Biochemist: Our target is Doc toxin, the death on curing protein from Marinobacter, or possibly one domain of it. What is the site like?

Structural biologist: It is mostly helical, mixing hydrophobic and charged side chains.

Biochemist: The target sequence is: MKPWKVILTDAALTDLDAILETTLEEFGTLQLKRYTEQIERAIRELEEAGNLAPLLKQRPDIRPGIATYPLAREGKASPHQFYLKMENDAHNQSIIILRVLHQRMDPEAHL

The starting antibody Fv is: VH: QVQLVQSGAEVKKPGASVKVSCKASGYIFLFYLIHWVRQAPGQGLEWMGYILPSSGRTKYNEKFKGKATMTSDTSASTAYMELSSLRSDDTAVYYCARDREHNHGFAYWGQGTTVTVSS VL: DIVMTQSPSTLSASVGDRVTITCKASQSVGIFLAWYQQKPGKAPKLLISDASRLLSGVPSRFSGSGSGTEFTLTISSLQPDDFATYFCQQVVSDTHTFGQGTKLEIK

Folding the sequences together gives this model.
Amino acid sequence: MKPWKVILTDAALTDLDAILETTLEEFGTLQLKRYTEQIERAIRELEEAGNLAPLLKQRPDIRPGIATYPLAREGKASPHQFYLKMENDAHNQSIIILRVLHQRMDPEAHL
Amino acid sequence: QVQLVQSGAEVKKPGASVKVSCKASGYIFLFYLIHWVRQAPGQGLEWMGYILPSSGRTKYNEKFKGKATMTSDTSASTAYMELSSLRSDDTAVYYCARDREHNHGFAYWGQGTTVTVSS
Amino acid sequence: DIVMTQSPSTLSASVGDRVTITCKASQSVGIFLAWYQQKPGKAPKLLISDASRLLSGVPSRFSGSGSGTEFTLTISSLQPDDFATYFCQQVVSDTHTFGQGTKLEIK
């Protein structure tokens, strides 16, 4: 199966920068390492499985074409999730990560 | 595969400066700290500090504060360490290093950059 | 800063010997202790993370133990390839300090 291309927007990168900086400042290098591993695992899962990724949840209630993908995995809490859309142009399959937001944030205010 | 490739050896006179580069590949550069480690000839390893490439936030070993300046260029996936006002006791091998996934400790090291300061 | 003190500074041993290197932390580091091997002209190589977790590709004759403030690296039967300098490192604090090193020499 051809891997999906995962692209982070400038807004998503800015979200991650703030999350990683806050994590380092408040909790130190051990927690930073843990959080970056969660982020990379989520990205790899999306690359490998695309629209079949098991934690992918379609969210037409937010906007048509929007889905979410959580960062938390068994025994490892994470309050953030990806907000993403999928694009399928000709034979190219891409996942665009639009934002990385805390689960309690209003996604419509930030999308 | 994670790789860190450093710039080549430098010979400098006292009072000069030097900028060592560390080009990263095989991972998302923004997400991981880059650490710098010094080893003077015949001596042990000394942690110098780190940079978080995503924000440019740094932490320095107090011994090297004012001596070392760590920066990064995210578009080039490259970290830099500049040493200023060089003295003969700055002669050392300088390494960049990164943690391994799921482990604590520096699993990935650059090949080292020898900086020699002599009159 | 957490000061890491290794002993001995130099250790002479023969092929086949069992050797133990110790590392003492000035305050508790939990299990967040790494061991490295370094040969002349080469970058250090991570052998053990988390006090006792052997990295893949490292020979099983290497083992680590300890928690808190006292840690050991043990080589159960020395091989010629094991003559090198060994370092411990704490990775709990943001300063990531190293021990001063132990040079393992052939007797």

Structural biologist: All structures and outcomes here are model predictions, not experimental results. Numbering is sequential along each chain. H: and L: mark the binder's heavy and light chains, and target residues have no prefix. Each mutant is made from, and compared with, the best design so far, called the template.

Biochemist: How do H:Phe31 to Tyr and L:His96 to Ala alter the interaction?

Structural biologist: The starting design cannot be placed reliably on the target, so its contacts are unknown. The predicted interaction is diminished. The mutant's placement is uncertain too, leaving the result unexplained.

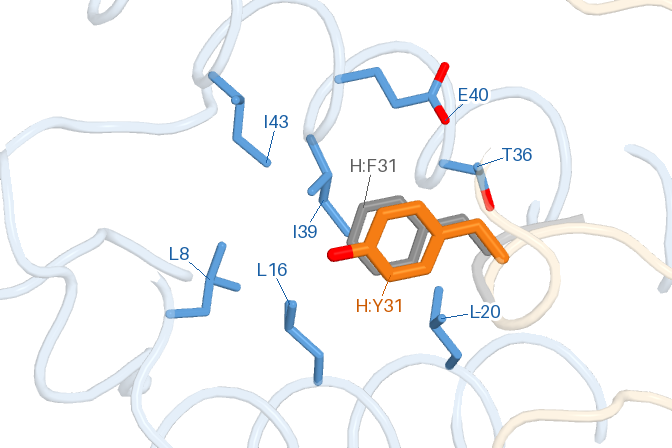
H:Phe31 to Tyr near Leu16, Ile39 and Ile43, with the old side chain gray, the new one orange and target residues blue. Throughout, dashed lines are the polar contacts of just the one model drawn; the text goes by what most predictions agree on, which may be fewer bonds.

Biochemist: Is H:Phe31 to Ser with H:Arg57 to Gln better, worse or a tie?

Structural biologist: These sit in CDR-H1 and CDR-H2, with no known partners in the template. Worse, by prediction. An aromatic ring and a positive charge disappear together, and no dependable structure shows which matters.

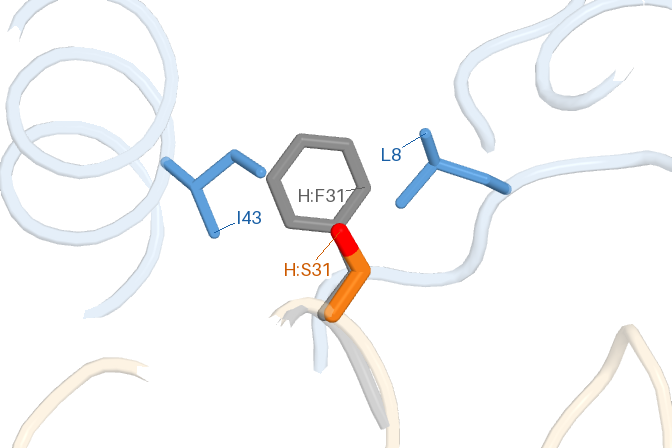
H:Phe31 to Ser near Leu8 and Ile43, with the template overlaid on the mutant's pose.

Biochemist: Does H:His102 to Tyr with L:Asp94 to Gly gain or lose affinity?

Structural biologist: The original contacts, in CDR-H3 and CDR-L3, are again unknown. It loses predicted affinity. No trustworthy pose emerges to explain why, and the starting design remains the template.

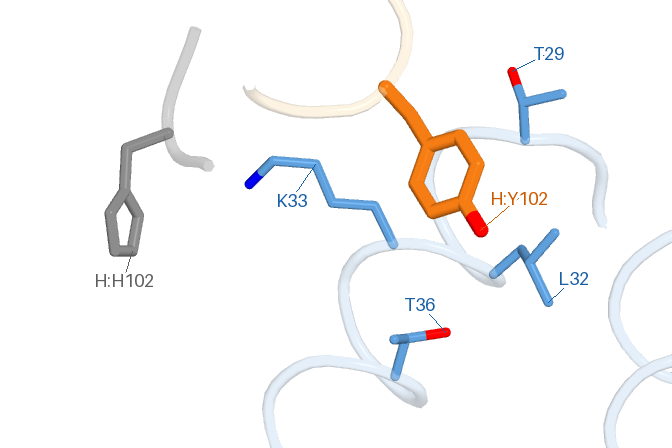
H:His102 to Tyr near Thr29, Leu32, Lys33 and Thr36, with the template overlaid on the mutant's pose.

Biochemist: What does H:Ser54 to Gly do to the interaction?

Structural biologist: This CDR-H2 serine has no assignable contacts. The modelled interaction is greatly enhanced. The binder now adopts a credible pose, with H:Gly54 grazing Asp17. Glycine probably makes room beside the helix or permits a turn that serine resists. This mutant becomes the template.

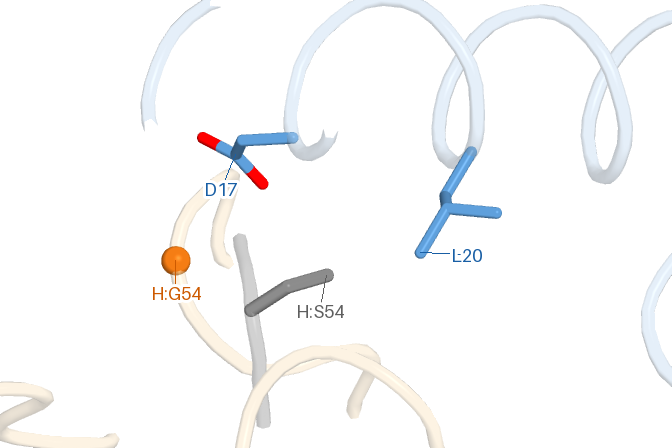
H:Ser54 to Gly beside Asp17 and Leu20.

Biochemist: How would you rate H:Phe31 to Ser with H:His104 to Asp?

Structural biologist: H:Phe31 nestles among Leu16, Thr36, Ile39, Glu40 and Ile43, while H:His104 in CDR-H3 rests against Leu30 and Lys33. Far worse, in the prediction. The pose becomes uncertain. Serine probably cannot fill the ring's largely hydrophobic patch, though the aspartate may also contribute.

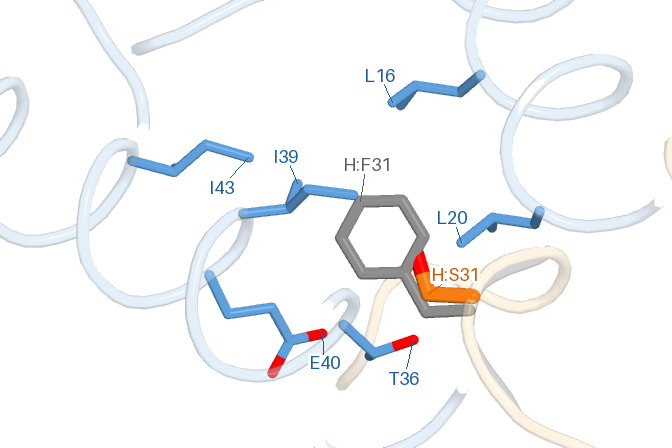
H:Phe31 to Ser among Leu16, Thr36, Ile39, Glu40 and Ile43.

Biochemist: Does affinity rise or fall with H:Tyr50 to Phe and L:Phe32 to Tyr?

Structural biologist: H:Tyr50 in CDR-H2 lies against Leu24 and Thr29, and L:Phe32 in CDR-L1 against Leu30. Predicted affinity rises. Both rings keep their partners and L:Tyr32 adds a hydrogen bond to Arg34, although L:Val92 eases away from Leu30. The gain could reflect that bond, or shedding a hydroxyl beside nonpolar Leu24. Both replacements enter the template.

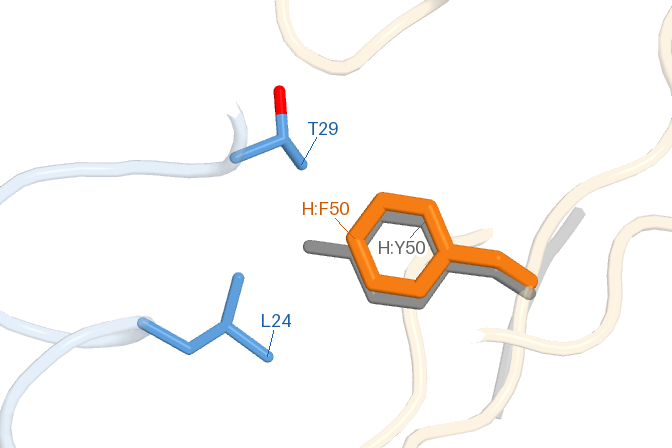
H:Tyr50 to Phe beside Leu24 and Thr29.

Biochemist: How does the interaction respond to H:Phe31 to Ser with H:Ser55 to Asp?

Structural biologist: H:Phe31 occupies its hydrophobic patch, and H:Ser55 in CDR-H2 touches Glu21. The computed interaction is sharply diminished, with no reliable pose. Losing the ring and putting an acid beside Glu21 are both plausible causes.

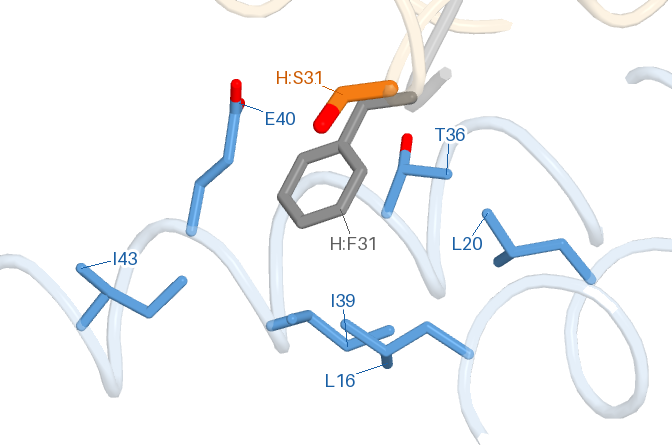
H:Phe31 to Ser near Leu16, Ile39 and Ile43, with the mutant overlaid on the template's pose.

Biochemist: Better, worse or a tie for H:Phe50 to Gln with H:Pro53 to Tyr?

Structural biologist: H:Phe50 covers Leu24 and Thr29, while H:Pro53 in the same loop just reaches Asp17. Much worse, as modelled. The binder has no convincing placement. Polar glutamine may cover the leucine poorly, and exchanging rigid proline for bulky tyrosine may distort the loop.

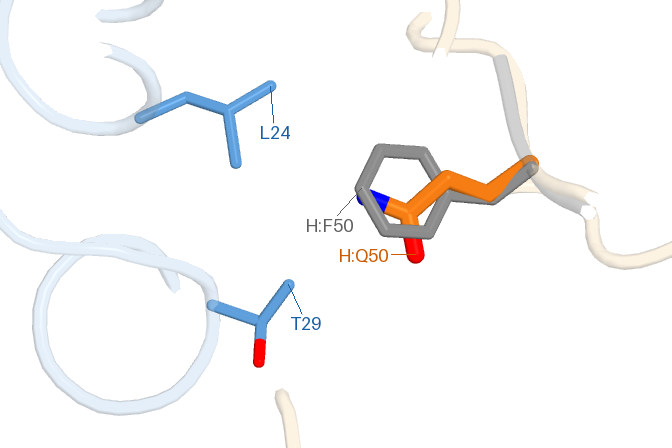
H:Phe50 to Gln near Leu24 and Thr29, with the mutant overlaid on the template's pose.

Biochemist: Is affinity gained or lost with H:Leu33 to Tyr and H:Gly54 to His?

Structural biologist: H:Leu33 in CDR-H1 fits against Thr29 and Leu32, and H:Gly54 skims Asp17. A great deal of predicted affinity is lost, along with a dependable pose. Either larger side chain could crowd the interface. Limited room at H:54 would also fit glycine's advantage over serine.

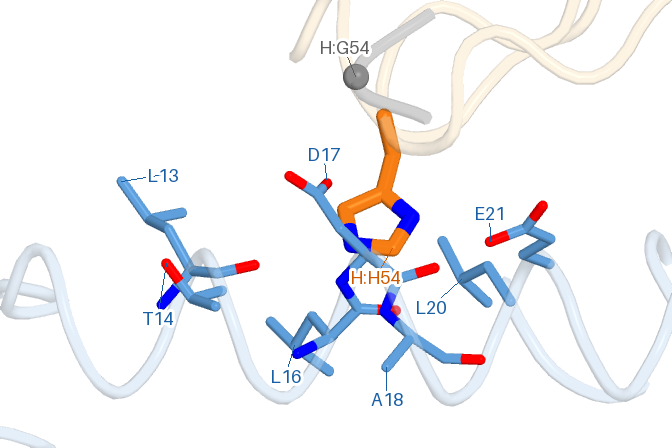
H:Gly54 to His near Asp17, Leu20 and Glu21, with the mutant overlaid on the template's pose.

Biochemist: How do H:Phe31 to Leu and H:Leu33 to Tyr change the interaction?

Structural biologist: The phenylalanine meets the patch around Ile39, and the leucine meets Thr29 and Leu32. The predicted interaction is greatly diminished, and the new contacts are unclear. Leucine may underfill the ring's space, or tyrosine may be too large, as it appears in the previous mutant too.

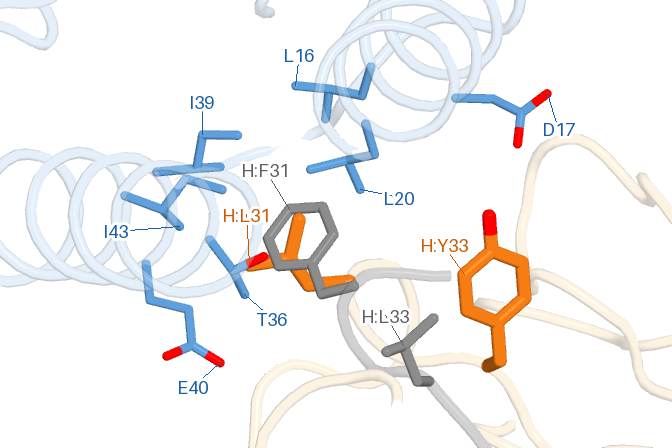
H:Phe31 to Leu and H:Leu33 to Tyr, with Leu16, Thr36, Ile39 and Ile43.

Biochemist: What is the verdict on H:Asn103 to Val?

Structural biologist: This CDR-H3 residue hydrogen bonds to Lys33 through its backbone. A predicted tie. Valine keeps that bond, which may explain the tolerance. H:Glu101 gains contact with Glu37 and a salt bridge to Arg44, but approaches the like-charged Glu40, while H:His104 loses its packing against Leu30. These shifts may cancel, and the template stays.

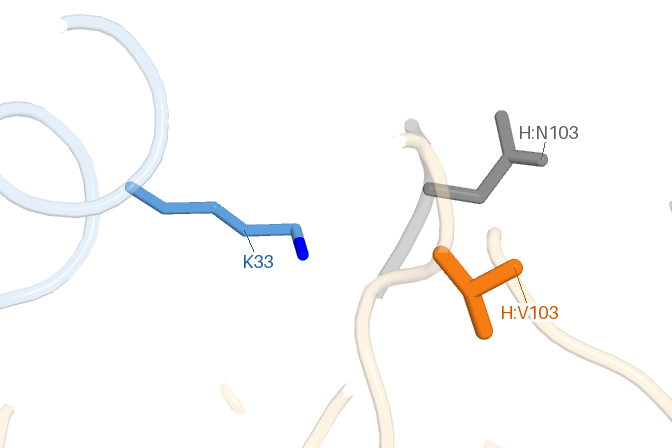
H:Asn103 to Val beside Lys33.

Biochemist: Does H:Leu30 to Thr with L:Val92 to Gly gain or lose affinity?

Structural biologist: H:Leu30 in CDR-H1 leans on Leu13, and L:Val92 in CDR-L3 brushes the target's Leu30. It gains predicted affinity. H:Thr30 lightly contacts Asp17 and Leu20, L:Gly92 still brushes Leu30, and L:His96 switches from packing against Thr29 to hydrogen bonding with it. Smaller residues may let the loops settle, though the contacts offer no clear explanation. Both replacements join the template.

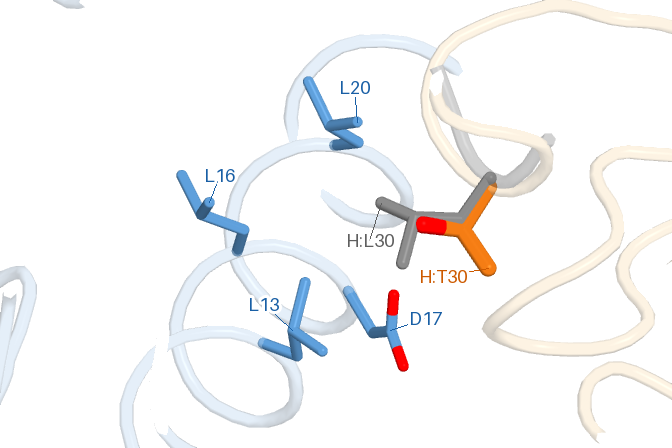
H:Leu30 to Thr near Leu13, Leu16, Asp17 and Leu20.

Biochemist: How does H:Asp99 to Glu affect the interaction?

Structural biologist: H:Asp99 in CDR-H3 lies against Lys33 and forms a salt bridge with it. The modelled interaction is essentially unaltered. Glutamate only grazes Lys33, and L:His96 trades its Thr29 hydrogen bond for packing, so neither polar link seems decisive. The template keeps aspartate.

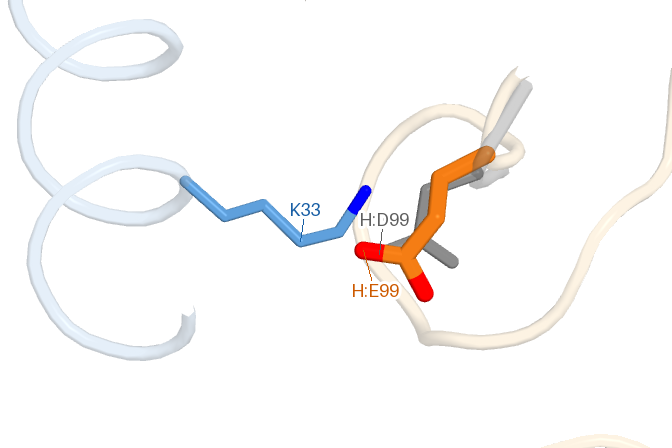
H:Asp99 to Glu beside Lys33.

Biochemist: Is H:His102 to Gly with H:Ala107 to Ser better, worse or a tie?

Structural biologist: Within CDR-H3, H:His102 makes a backbone hydrogen bond to Glu37, while H:Ala107 has no persistent target contact. A tie, by prediction. Glycine preserves the bond and serine finds no steady partner, suggesting these side chains matter little. Neither replacement is kept.

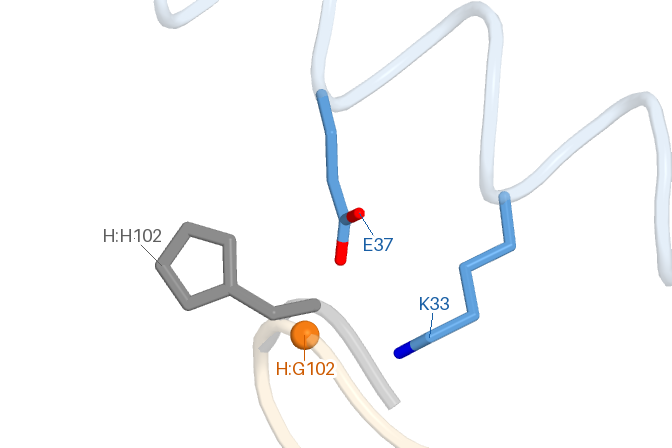
H:His102 to Gly near Lys33 and Glu37.

Biochemist: Does L:Val91 to Thr raise or lower affinity?

Structural biologist: This CDR-L3 valine makes only glancing contact with Leu30. Predicted affinity is about the same. Threonine touches Leu30 just as lightly, and L:His96 again swaps its Thr29 hydrogen bond for packing. A similar shape probably suffices at this marginal contact. The template keeps valine.

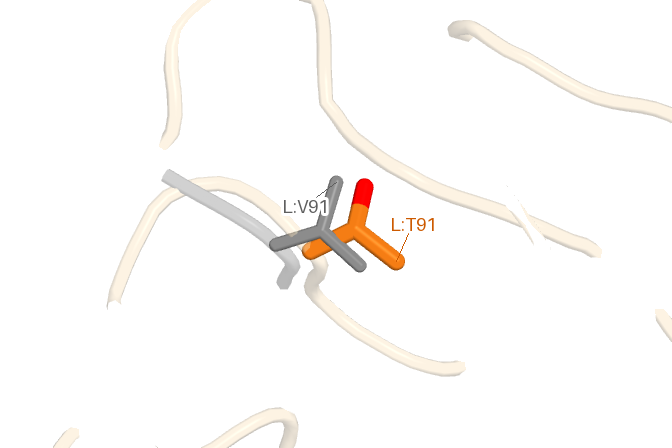
L:Val91 to Thr, with no target residue close enough to be drawn.

Biochemist: What happens to the interaction with H:Ser55 to Asp and L:Tyr32 to Leu?

Structural biologist: H:Ser55 sits against Glu21, and L:Tyr32 against Leu30. The predicted interaction is strongly diminished. Both contacts persist, but H:Asp55 brings a negative charge close to Glu21, and L:His96 loses its hydrogen bond to Thr29. Repulsion would fit both mutants carrying this aspartate, although each also removes an aromatic ring.

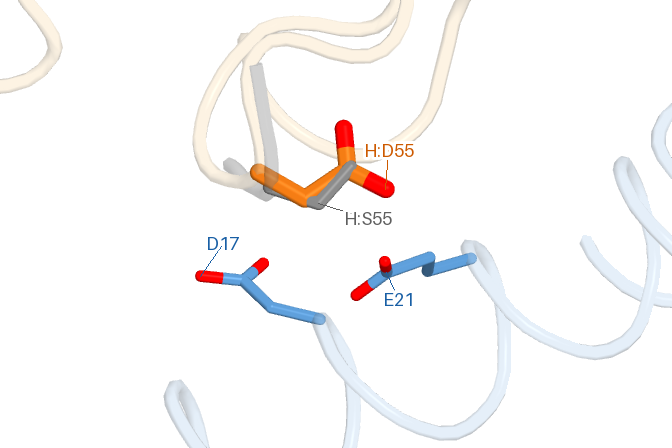
H:Ser55 to Asp near Asp17 and Glu21.

Biochemist: Which design comes out best overall?

Structural biologist: The one carrying H:Leu30 to Thr, H:Tyr50 to Phe, H:Ser54 to Gly, L:Phe32 to Tyr and L:Val92 to Gly. It is predicted to be far better than the start, with a confidently modelled interface.

Its sequence is: VH: QVQLVQSGAEVKKPGASVKVSCKASGYIFTFYLIHWVRQAPGQGLEWMGFILPGSGRTKYNEKFKGKATMTSDTSASTAYMELSSLRSDDTAVYYCARDREHNHGFAYWGQGTTVTVSS VL: DIVMTQSPSTLSASVGDRVTITCKASQSVGIYLAWYQQKPGKAPKLLISDASRLLSGVPSRFSGSGSGTEFTLTISSLQPDDFATYFCQQVGSDTHTFGQGTKLEIK

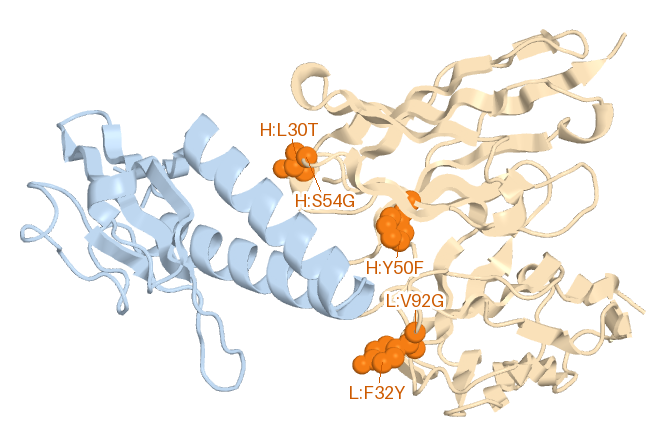
The whole final complex, with the target pale blue, the binder pale orange and side chains that differ from the start as orange spheres.

Biochemist: So what does this target want from a binder?

Structural biologist: The predictions favor well-fitted hydrophobic side chains along its helices: H:Phe31 among Leu16, Ile39 and Ile43, H:Leu33 against Leu32, H:Phe50 and H:Leu52 around Leu24, and the ring of L:Tyr32 on Leu30. The clearest single preference is glycine at H:54, beside Asp17. Small residues at H:30 and L:92 are favored as a pair.

Polar contacts complete the modelled interface. H:Arg57 pairs with Glu21 and Glu25, H:Tyr32 hydrogen bonds to Glu40, and L:Asp94 and L:His96 to Thr29, though no mutant isolates their worth. CDR-H3 holds Lys33 and Glu37 largely through its backbone and tolerates several replacements.

The predictions argue against shrinking H:Phe31, making H:50 polar, adding bulk at H:33, H:53 or H:54, or placing an acid at H:55 beside Glu21. Those warnings come from paired replacements, so each position's share remains an inference.